Designing a minibinder for a Pseudonocardia anti-sigma factor antagonist

The binder covers a patch of helices and neighbouring loops on an anti-sigma factor antagonist from Pseudonocardia, a surface that mixes hydrophobic, polar and charged side chains.

Target sequence: MIPLPGSTPAQPSRDDGEPAGQHAALPGGLKLSFSSPRSDLTVLSVSGEIDTLTAPHLGAALDDLLERADRQIAIDLEGVTFLASSGLGALIHTARQAARDDRRLFVVATSRAVLRPLEVTGSAQLFTVVGDRAGIPGP

Starting binder, 78 residues: MSAVDKVMEYYKNKAKAFIEKYAGSSKEEYLKAYRRKKKKIDREMRSDKYSFLSKKDKKEIYNLFSLISEAYIILKND

The predicted pose of the binder on its target:
Amino acid sequence: MIPLPGSTPAQPSRDDGEPAGQHAALPGGLKLSFSSPRSDLTVLSVSGEIDTLTAPHLGAALDDLLERADRQIAIDLEGVTFLASSGLGALIHTARQAARDDRRLFVVATSRAVLRPLEVTGSAQLFTVVGDRAGIPGP
Amino acid sequence: MSAVDKVMEYYKNKAKAFIEKYAGSSKEEYLKAYRRKKKKIDREMRSDKYSFLSKKDKKEIYNLFSLISEAYIILKND
Repeated sequence: MIPLPGSTPAQPSRDDGEPAGQHAALPGGLKLSFSSPRSDLTVLSVSGEIDTLTAPHLGAALDDLLERADRQIAIDLEGVTFLASSGLGALIHTARQAARDDRRLFVVATSRAVLRPLEVTGSAQLFTVVGDRAGIPGP
Repeated sequence: MSAVDKVMEYYKNKAKAFIEKYAGSSKEEYLKAYRRKKKKIDREMRSDKYSFLSKKDKKEIYNLFSLISEAYIILKND
């Protein structure tokens, strides 16, 4: 395995305090990480700015999220400080694909940086928005 | 209402007017007009008219127009 920043799962390092390469910081301070807080749920956590430069990285991570077999998937946007139209487009695409696949998609969002774009565009009803991960119902 | 808030309201209304004008267009025609309008707004944000706005405020105002106008066509085309 050839370790490249941002391109390989896990490596090198024996530096236990740093995320794996897929968790490395991207342009605009974008950070993306997956977790499975329980066996039927995968969460993509997103922090930083989502703009034209970073939205493709978010889109790739959302595609990975959709490839999971879990019946529940979630996007935790609590760390997002700016959401451009390209990022909103990626989120809408993901919500529509999850609905086509008959999967439950949750969005964790409380900040104005995320909620205002959803509100002003009239897209909020495409998402099941919860105030924290505890709001995601059990199976 | 702050000066920033007034400019934001103006550009929100500009997005609504853009949608109203081009709602009957094909997706291709809509996006072409949208790209032209974005260039015009970018020039407006760089003009002396808005020199009192911070770079952050200009970015947010530009994003507001983009969100409303682009979301329309994304939501229409499923």

The binder's third helix lies across this patch, meeting the target's loops around E49 and F82 and its helices around S85, I92, R96 and V120. Every structure and outcome here is computed rather than measured, with each effect judged by comparing modelled complexes. Each variant is made from the running best, initially the starting binder, and compared with it.

1. Q: Evaluate S66→V: is the predicted binder better, worse or equivalent? A: Worse. On helix 3, serine and valine alike only graze target S85. Elsewhere, binder N63 loses its contact with target A84 and its hydrogen bond to the backbone of target S85, and binder D78 stops resting against target R96. The branched valine may shift the helix, though its own contacts do not explain the result. The starting binder stays.

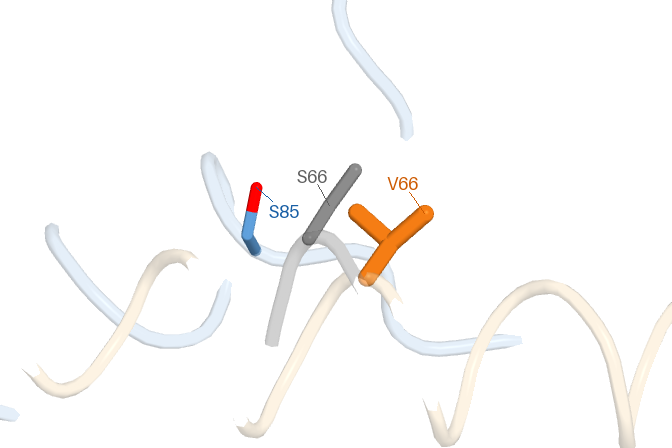
S66→V beside target S85, with the old side chain gray, the new one orange and the target blue. In every panel, a dashed line is a polar contact in that particular model; the discussion ignores those that don't recur across predictions.

2. Q: Is predicted binding preserved in the L67→S variant? A: No, it is greatly reduced. Binder L67, midway along the contact face of helix 3, nestles against target S85, L88 and P117. With serine, the binder cannot be placed reliably. A small polar side chain probably leaves this largely hydrophobic spot unfilled. Leucine stays.

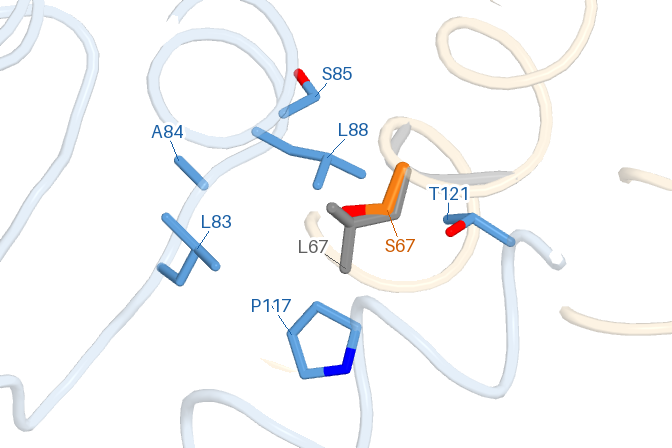
L67→S laid onto the earlier design's pose, with target S85, L88 and P117.

3. Q: After L67→Y, is the binder expected to attach better than before? A: No, far less well. Leucine's fit against target S85, L88 and P117 gives way to an uncertain docking. Tyrosine offers plenty of nonpolar surface, but its rigid ring and hydroxyl probably need more room than the site allows. The replacement is dropped.

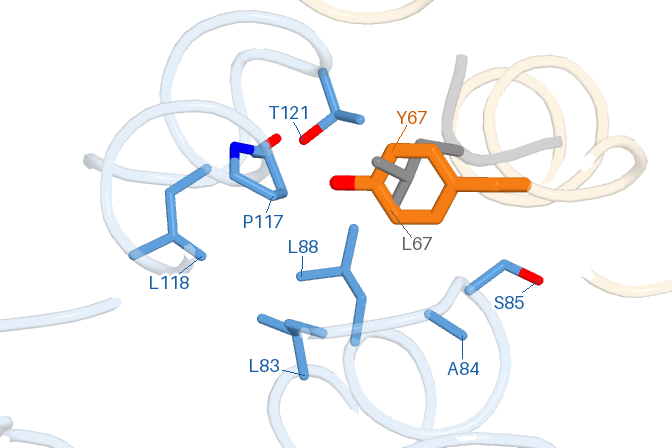
L67→Y among target S85, L88, P117 and T121.

4. Q: With L64→F, would the modelled binder hold the target more firmly? A: No, much less firmly. Binder L64, on helix 3, leans on target V120, whereas the variant has no dependable bound arrangement. Both side chains are hydrophobic, so the ring's size or shape is the likely difficulty. Leucine is retained.

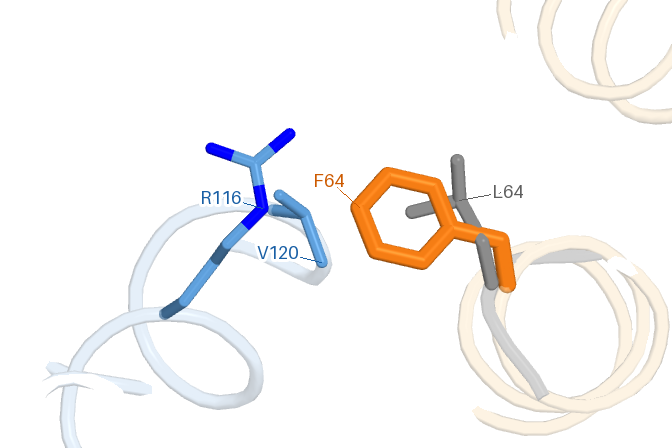
L64→F near target R116 and V120.

5. Q: Evaluate L75→E: better, worse or equivalent in predicted binding? A: Worse. Near the end of helix 3, binder L75 sits against target I92, S123 and L126, and its backbone hydrogen-bonds to target R96. Glutamate makes no lasting contact, and neighbouring binder I74 also loses its hold on target I92 and R96. A charge seems poorly suited to this mostly greasy patch. The running best is unchanged.

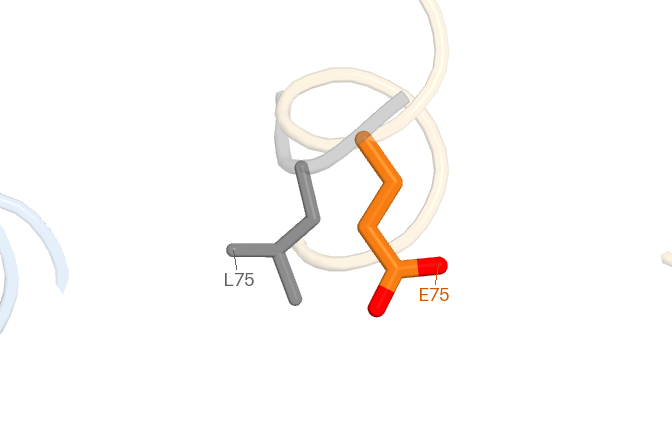
L75→E with the old binder laid onto the new pose and no target residue close enough to draw.

6. Q: Is predicted binding preserved with N63→W, I74→R and L75→D together? A: No, it falls sharply. On helix 3, binder N63 touches target F82 and A84 and hydrogen-bonds to the target backbone at L83 and S85, while binder I74 and L75 cover target I92. The variant finds no convincing placement. Lost hydrogen bonds, added bulk and charges on a hydrophobic patch could all contribute, but their effects cannot be separated. None of the replacements is kept.

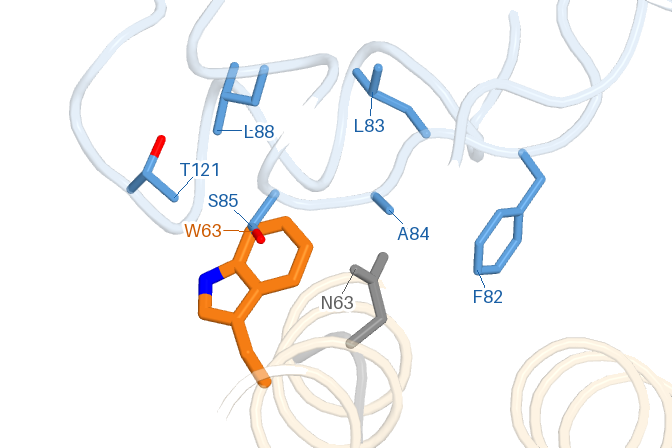
N63→W beside target F82, L83, A84 and S85.

7. Q: After L64→K, L67→K and D78→N, is the binder predicted to attach better? A: No, far less well. The two binder leucines meet target S85, L88, P117 and V120, and binder D78, just beyond helix 3, forms salt bridges with target R96 and R100. How the variant docks is unclear. Burying lysines is generally costly, and asparagine cannot form salt bridges, but no single replacement can be blamed. All are discarded.

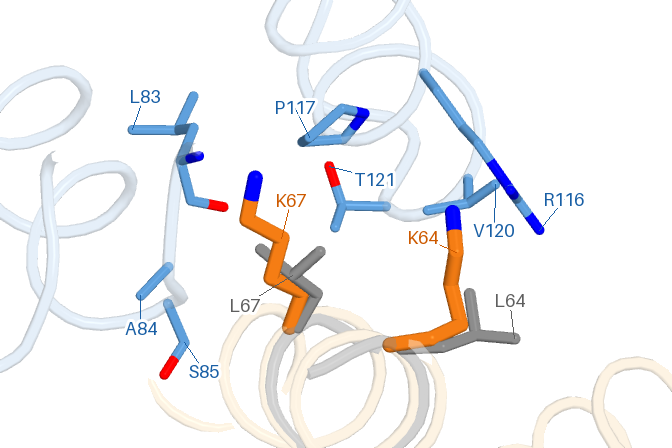
L67→K and L64→K laid onto the earlier design's pose, with target S85, R116, P117 and V120.

8. Q: With L67→V, would the modelled binder hold on more firmly? A: No, less firmly. Valine still reaches target S85 and P117 but misses target L88, and binder N63 loses its hydrogen bond to the backbone of target S85. Taken with serine and tyrosine, this suggests that the site needs leucine's reach and shape as well as its hydrophobicity. Leucine stays.

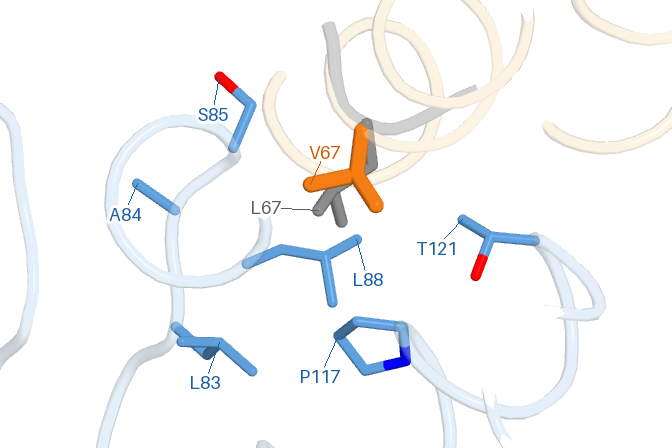
L67→V among target S85, L88 and P117.

9. Q: Evaluate K12→I: is the predicted binder better, worse or equivalent? A: Better. Binder K12, on helix 1, has no consistent contact with the target, while isoleucine brushes target V120. Target R116 gains a salt bridge with binder E60 and packing from binder L64, although binder N63 loses its contact with target A84 and its hydrogen bond to target S85. A nonpolar residue may help this edge of the binder settle around target V120. This variant becomes the running best.

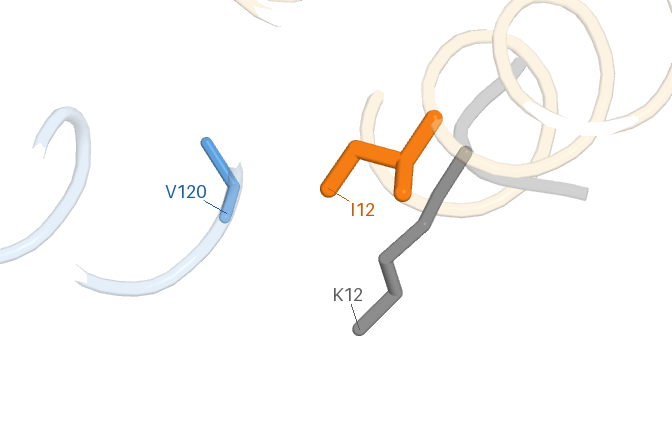
K12→I near target V120.

10. Q: Is predicted binding preserved in the K59→L variant? A: No, it is reduced. Binder K59, on helix 3, does two jobs: it lies against target F82 and forms a salt bridge with target E49. Leucine keeps only the packing, which points to the lost charge pair as the cost. Lysine stays.

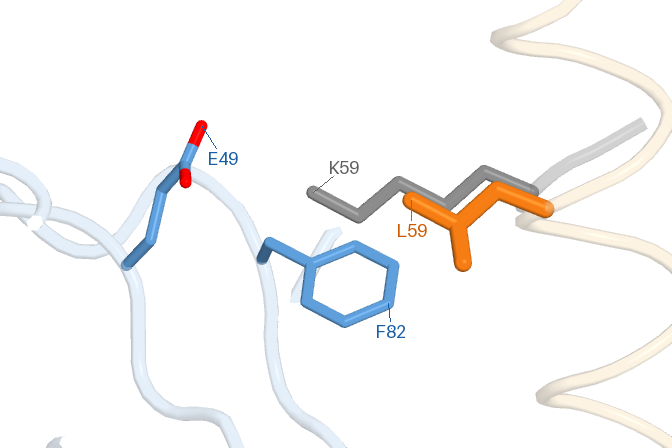
K59→L beside target E49 and F82.

11. Q: After L67→Y, now alongside binder I12, is the binder expected to attach better? A: No, far less well. Leucine's contacts with target S85, L88 and P117 again give way to a complex that cannot be modelled with confidence. The change on helix 1 apparently does nothing to accommodate the ring. The running best stands.

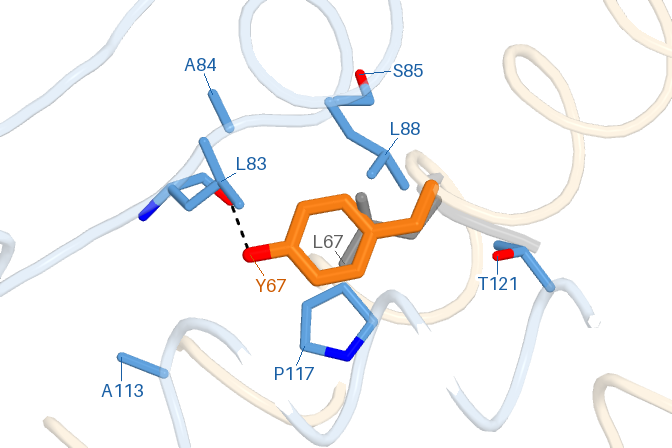
L67→Y with target S85, L88, A113 and P117.

12. Q: With E70→R, would the modelled binder hold the target more firmly? A: No, much less firmly. Binder E70, on helix 3, both touches target S85 and hydrogen-bonds to it. Arginine keeps the touch without the bond, and the salt bridge from binder E60 to target R116 also disappears. The site seems to prefer glutamate, a hydrogen-bond acceptor, over a longer, positively charged donor. Glutamate is retained.

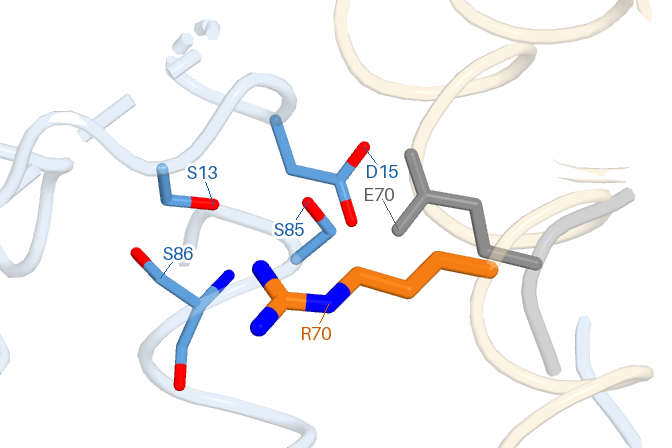
E70→R near target S13, D15, S85 and S86.

13. Q: Evaluate K59→I, N77→Y and D78→W together: better, worse or equivalent in predicted binding? A: Far worse. Binder I59 keeps contact with target F82 but cannot pair with target E49. At the end of helix 3, binder N77 has a backbone hydrogen bond to target R96, whereas tyrosine finds no stable partner. Binder W78 trades aspartate's salt bridge with target R96 for a backbone hydrogen bond to it and packing against target L4, H93 and R96. The new contacts apparently do not offset the losses, though the blame cannot be divided. The variant is dropped.

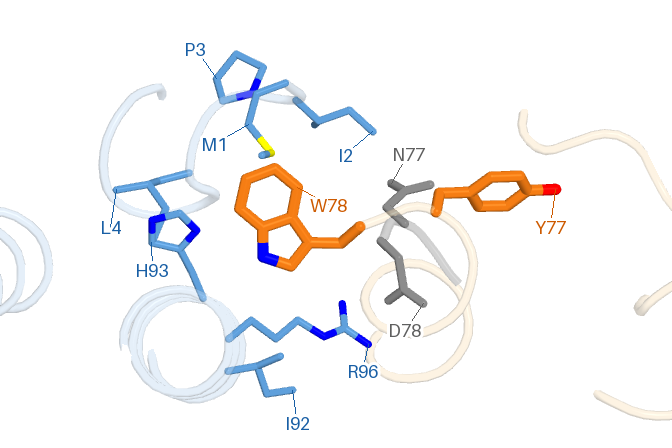
D78→W and N77→Y near target L4, H93 and R96.

14. Q: Is predicted binding preserved in the M8→A variant? A: Preserved and improved. On helix 1, methionine and alanine both only skim target R116, and the salt bridge between that arginine and binder E60 is lost. Alanine is small and favors helices, which might ease the fit, but the contacts do not explain the gain. M8→A joins K12→I in the running best.

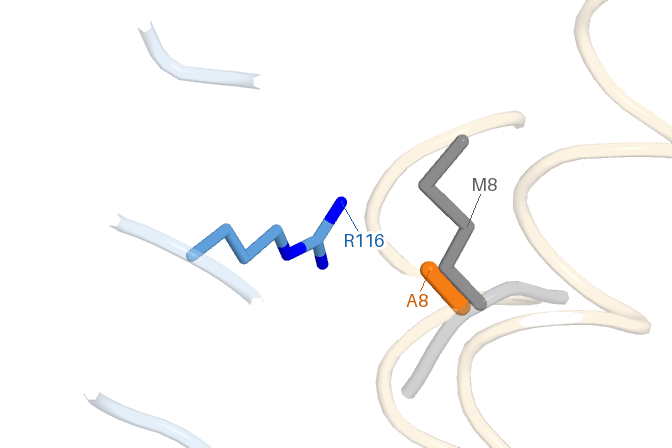
M8→A beside target R116.

15. Q: After K59→Y, is the binder predicted to attach better than before? A: No, less well. Tyrosine keeps lysine's contact with target F82 and adds one with target L4, but gives up the salt bridge to target E49. As with leucine here, packing seems a poor substitute for the positive charge. Lysine stays.

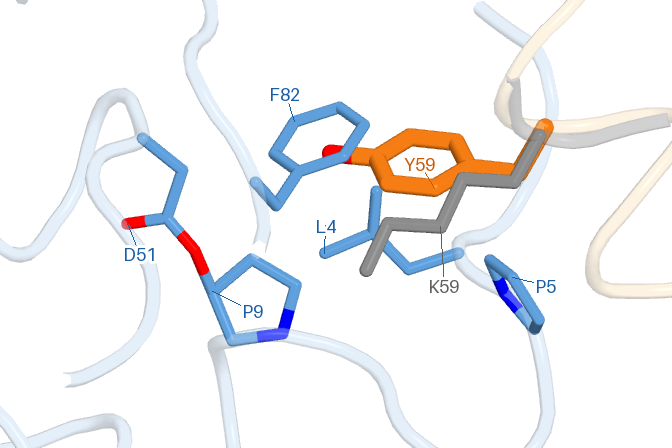
K59→Y with the old binder laid onto the new pose, near target L4, D51 and F82.

16. Q: With K59→G, I68→L and L75→I, would the modelled binder hold on more firmly? A: No, far less firmly. In the running best, binder K59 engages target E49 and F82, binder I68 meets target V120, and binder L75 rests on target I92 and S123. The variant has no trustworthy placement. Glycine removes the charge and may loosen helix 3, while the other replacements alter side-chain branching, so the cause is unresolved. None is carried forward.

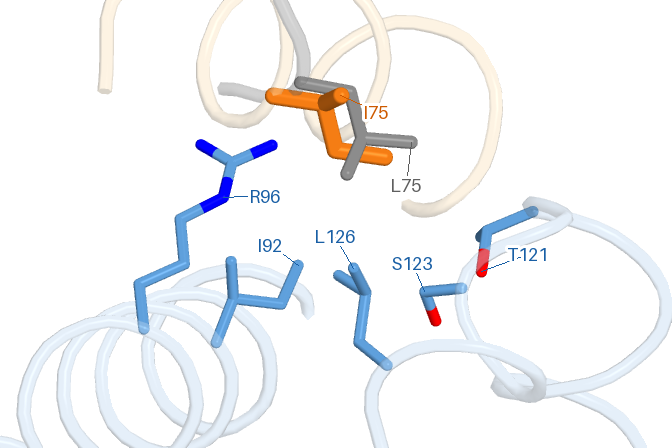
L75→I among target I92, R96, S123 and L126.

17. Q: Evaluate S66→V, I68→V and D78→N together: is the predicted binder better, worse or equivalent? A: Better. Binder position 66 still only grazes target S85, and the smaller valine at 68 keeps isoleucine's contact with target V120. Binder D78 has no persistent contact by this stage, and asparagine lightly touches target R96 and R100. These small differences do not explain the gain, and no one replacement earns the credit. S66→V alone is unfavorable in the starting binder, so it may be outweighed here or act differently in this setting. All three enter the running best.

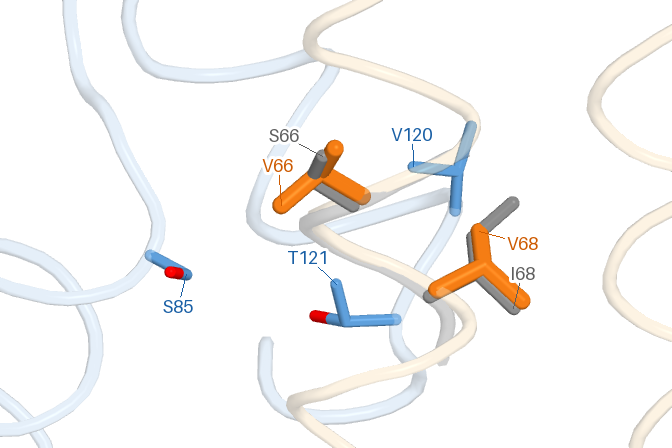
I68→V and S66→V with target S85, V120 and T121.

18. Q: Is predicted binding preserved with N63→S, L67→V and I74→L together? A: No, it is greatly reduced. Binder S63 still touches target F82 but lacks asparagine's hydrogen bond to the backbone of target L83. Binder V67 keeps target S85, L88 and T121 but loses P117. Binder L74 retains the backbone hydrogen bond to target R96 without isoleucine's packing against target G89 and I92. Each conservative replacement sheds something, and the losses plausibly add up. The variant is discarded.

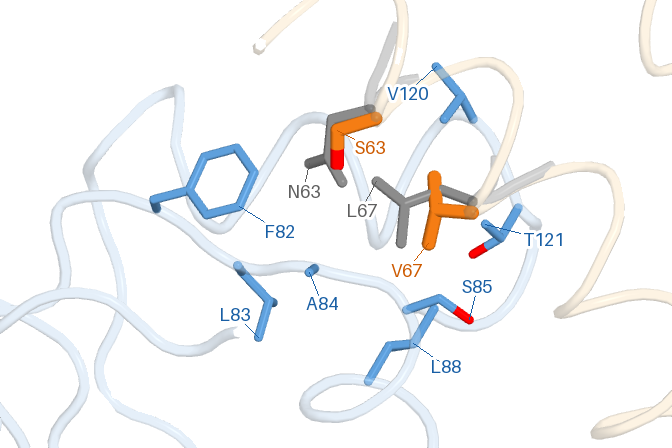
L67→V and N63→S near target F82, L83, S85 and L88.

The best design overall is variant 17, which carries M8→A, K12→I, S66→V, I68→V and D78→N. It is predicted to bind far better than the starting binder, and its interface is modelled with confidence.

Final sequence: MSAVDKVAEYYINKAKAFIEKYAGSSKEEYLKAYRRKKKKIDREMRSDKYSFLSKKDKKEIYNLFVLVSEAYIILKNN

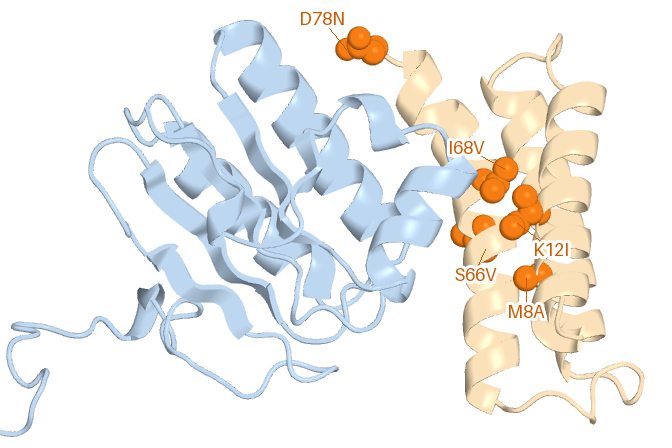
The whole final complex, with the target pale blue, the binder pale orange and the side chains that differ from the start as orange spheres.

The predictions favor a binder with a closely fitted hydrophobic stripe along helix 3. Leucine at 67 lies against target S85, L88, P117 and T121, leucine at 64 and valine at 68 meet target V120, and isoleucine at 74 and leucine at 75 cover target I92. Binder A71 also meets target T121, but is never varied.

Around that stripe, they favor matched polar partners: lysine at 59 for target E49, glutamate at 70 for target S85 and, on evidence from combined replacements only, asparagine at 63 for the backbone of target L83. On helix 1, they favor a small alanine at 8 and a nonpolar isoleucine at 12, which rests against target V120 in the final complex. Binder D5 pairs with target R112, though its contribution is untested.

The changes to avoid, by these predictions, are aromatic rings at binder positions 64 and 67, shorter side chains at 67, a negative charge at 75, arginine at 70 and loss of the positive charge at 59.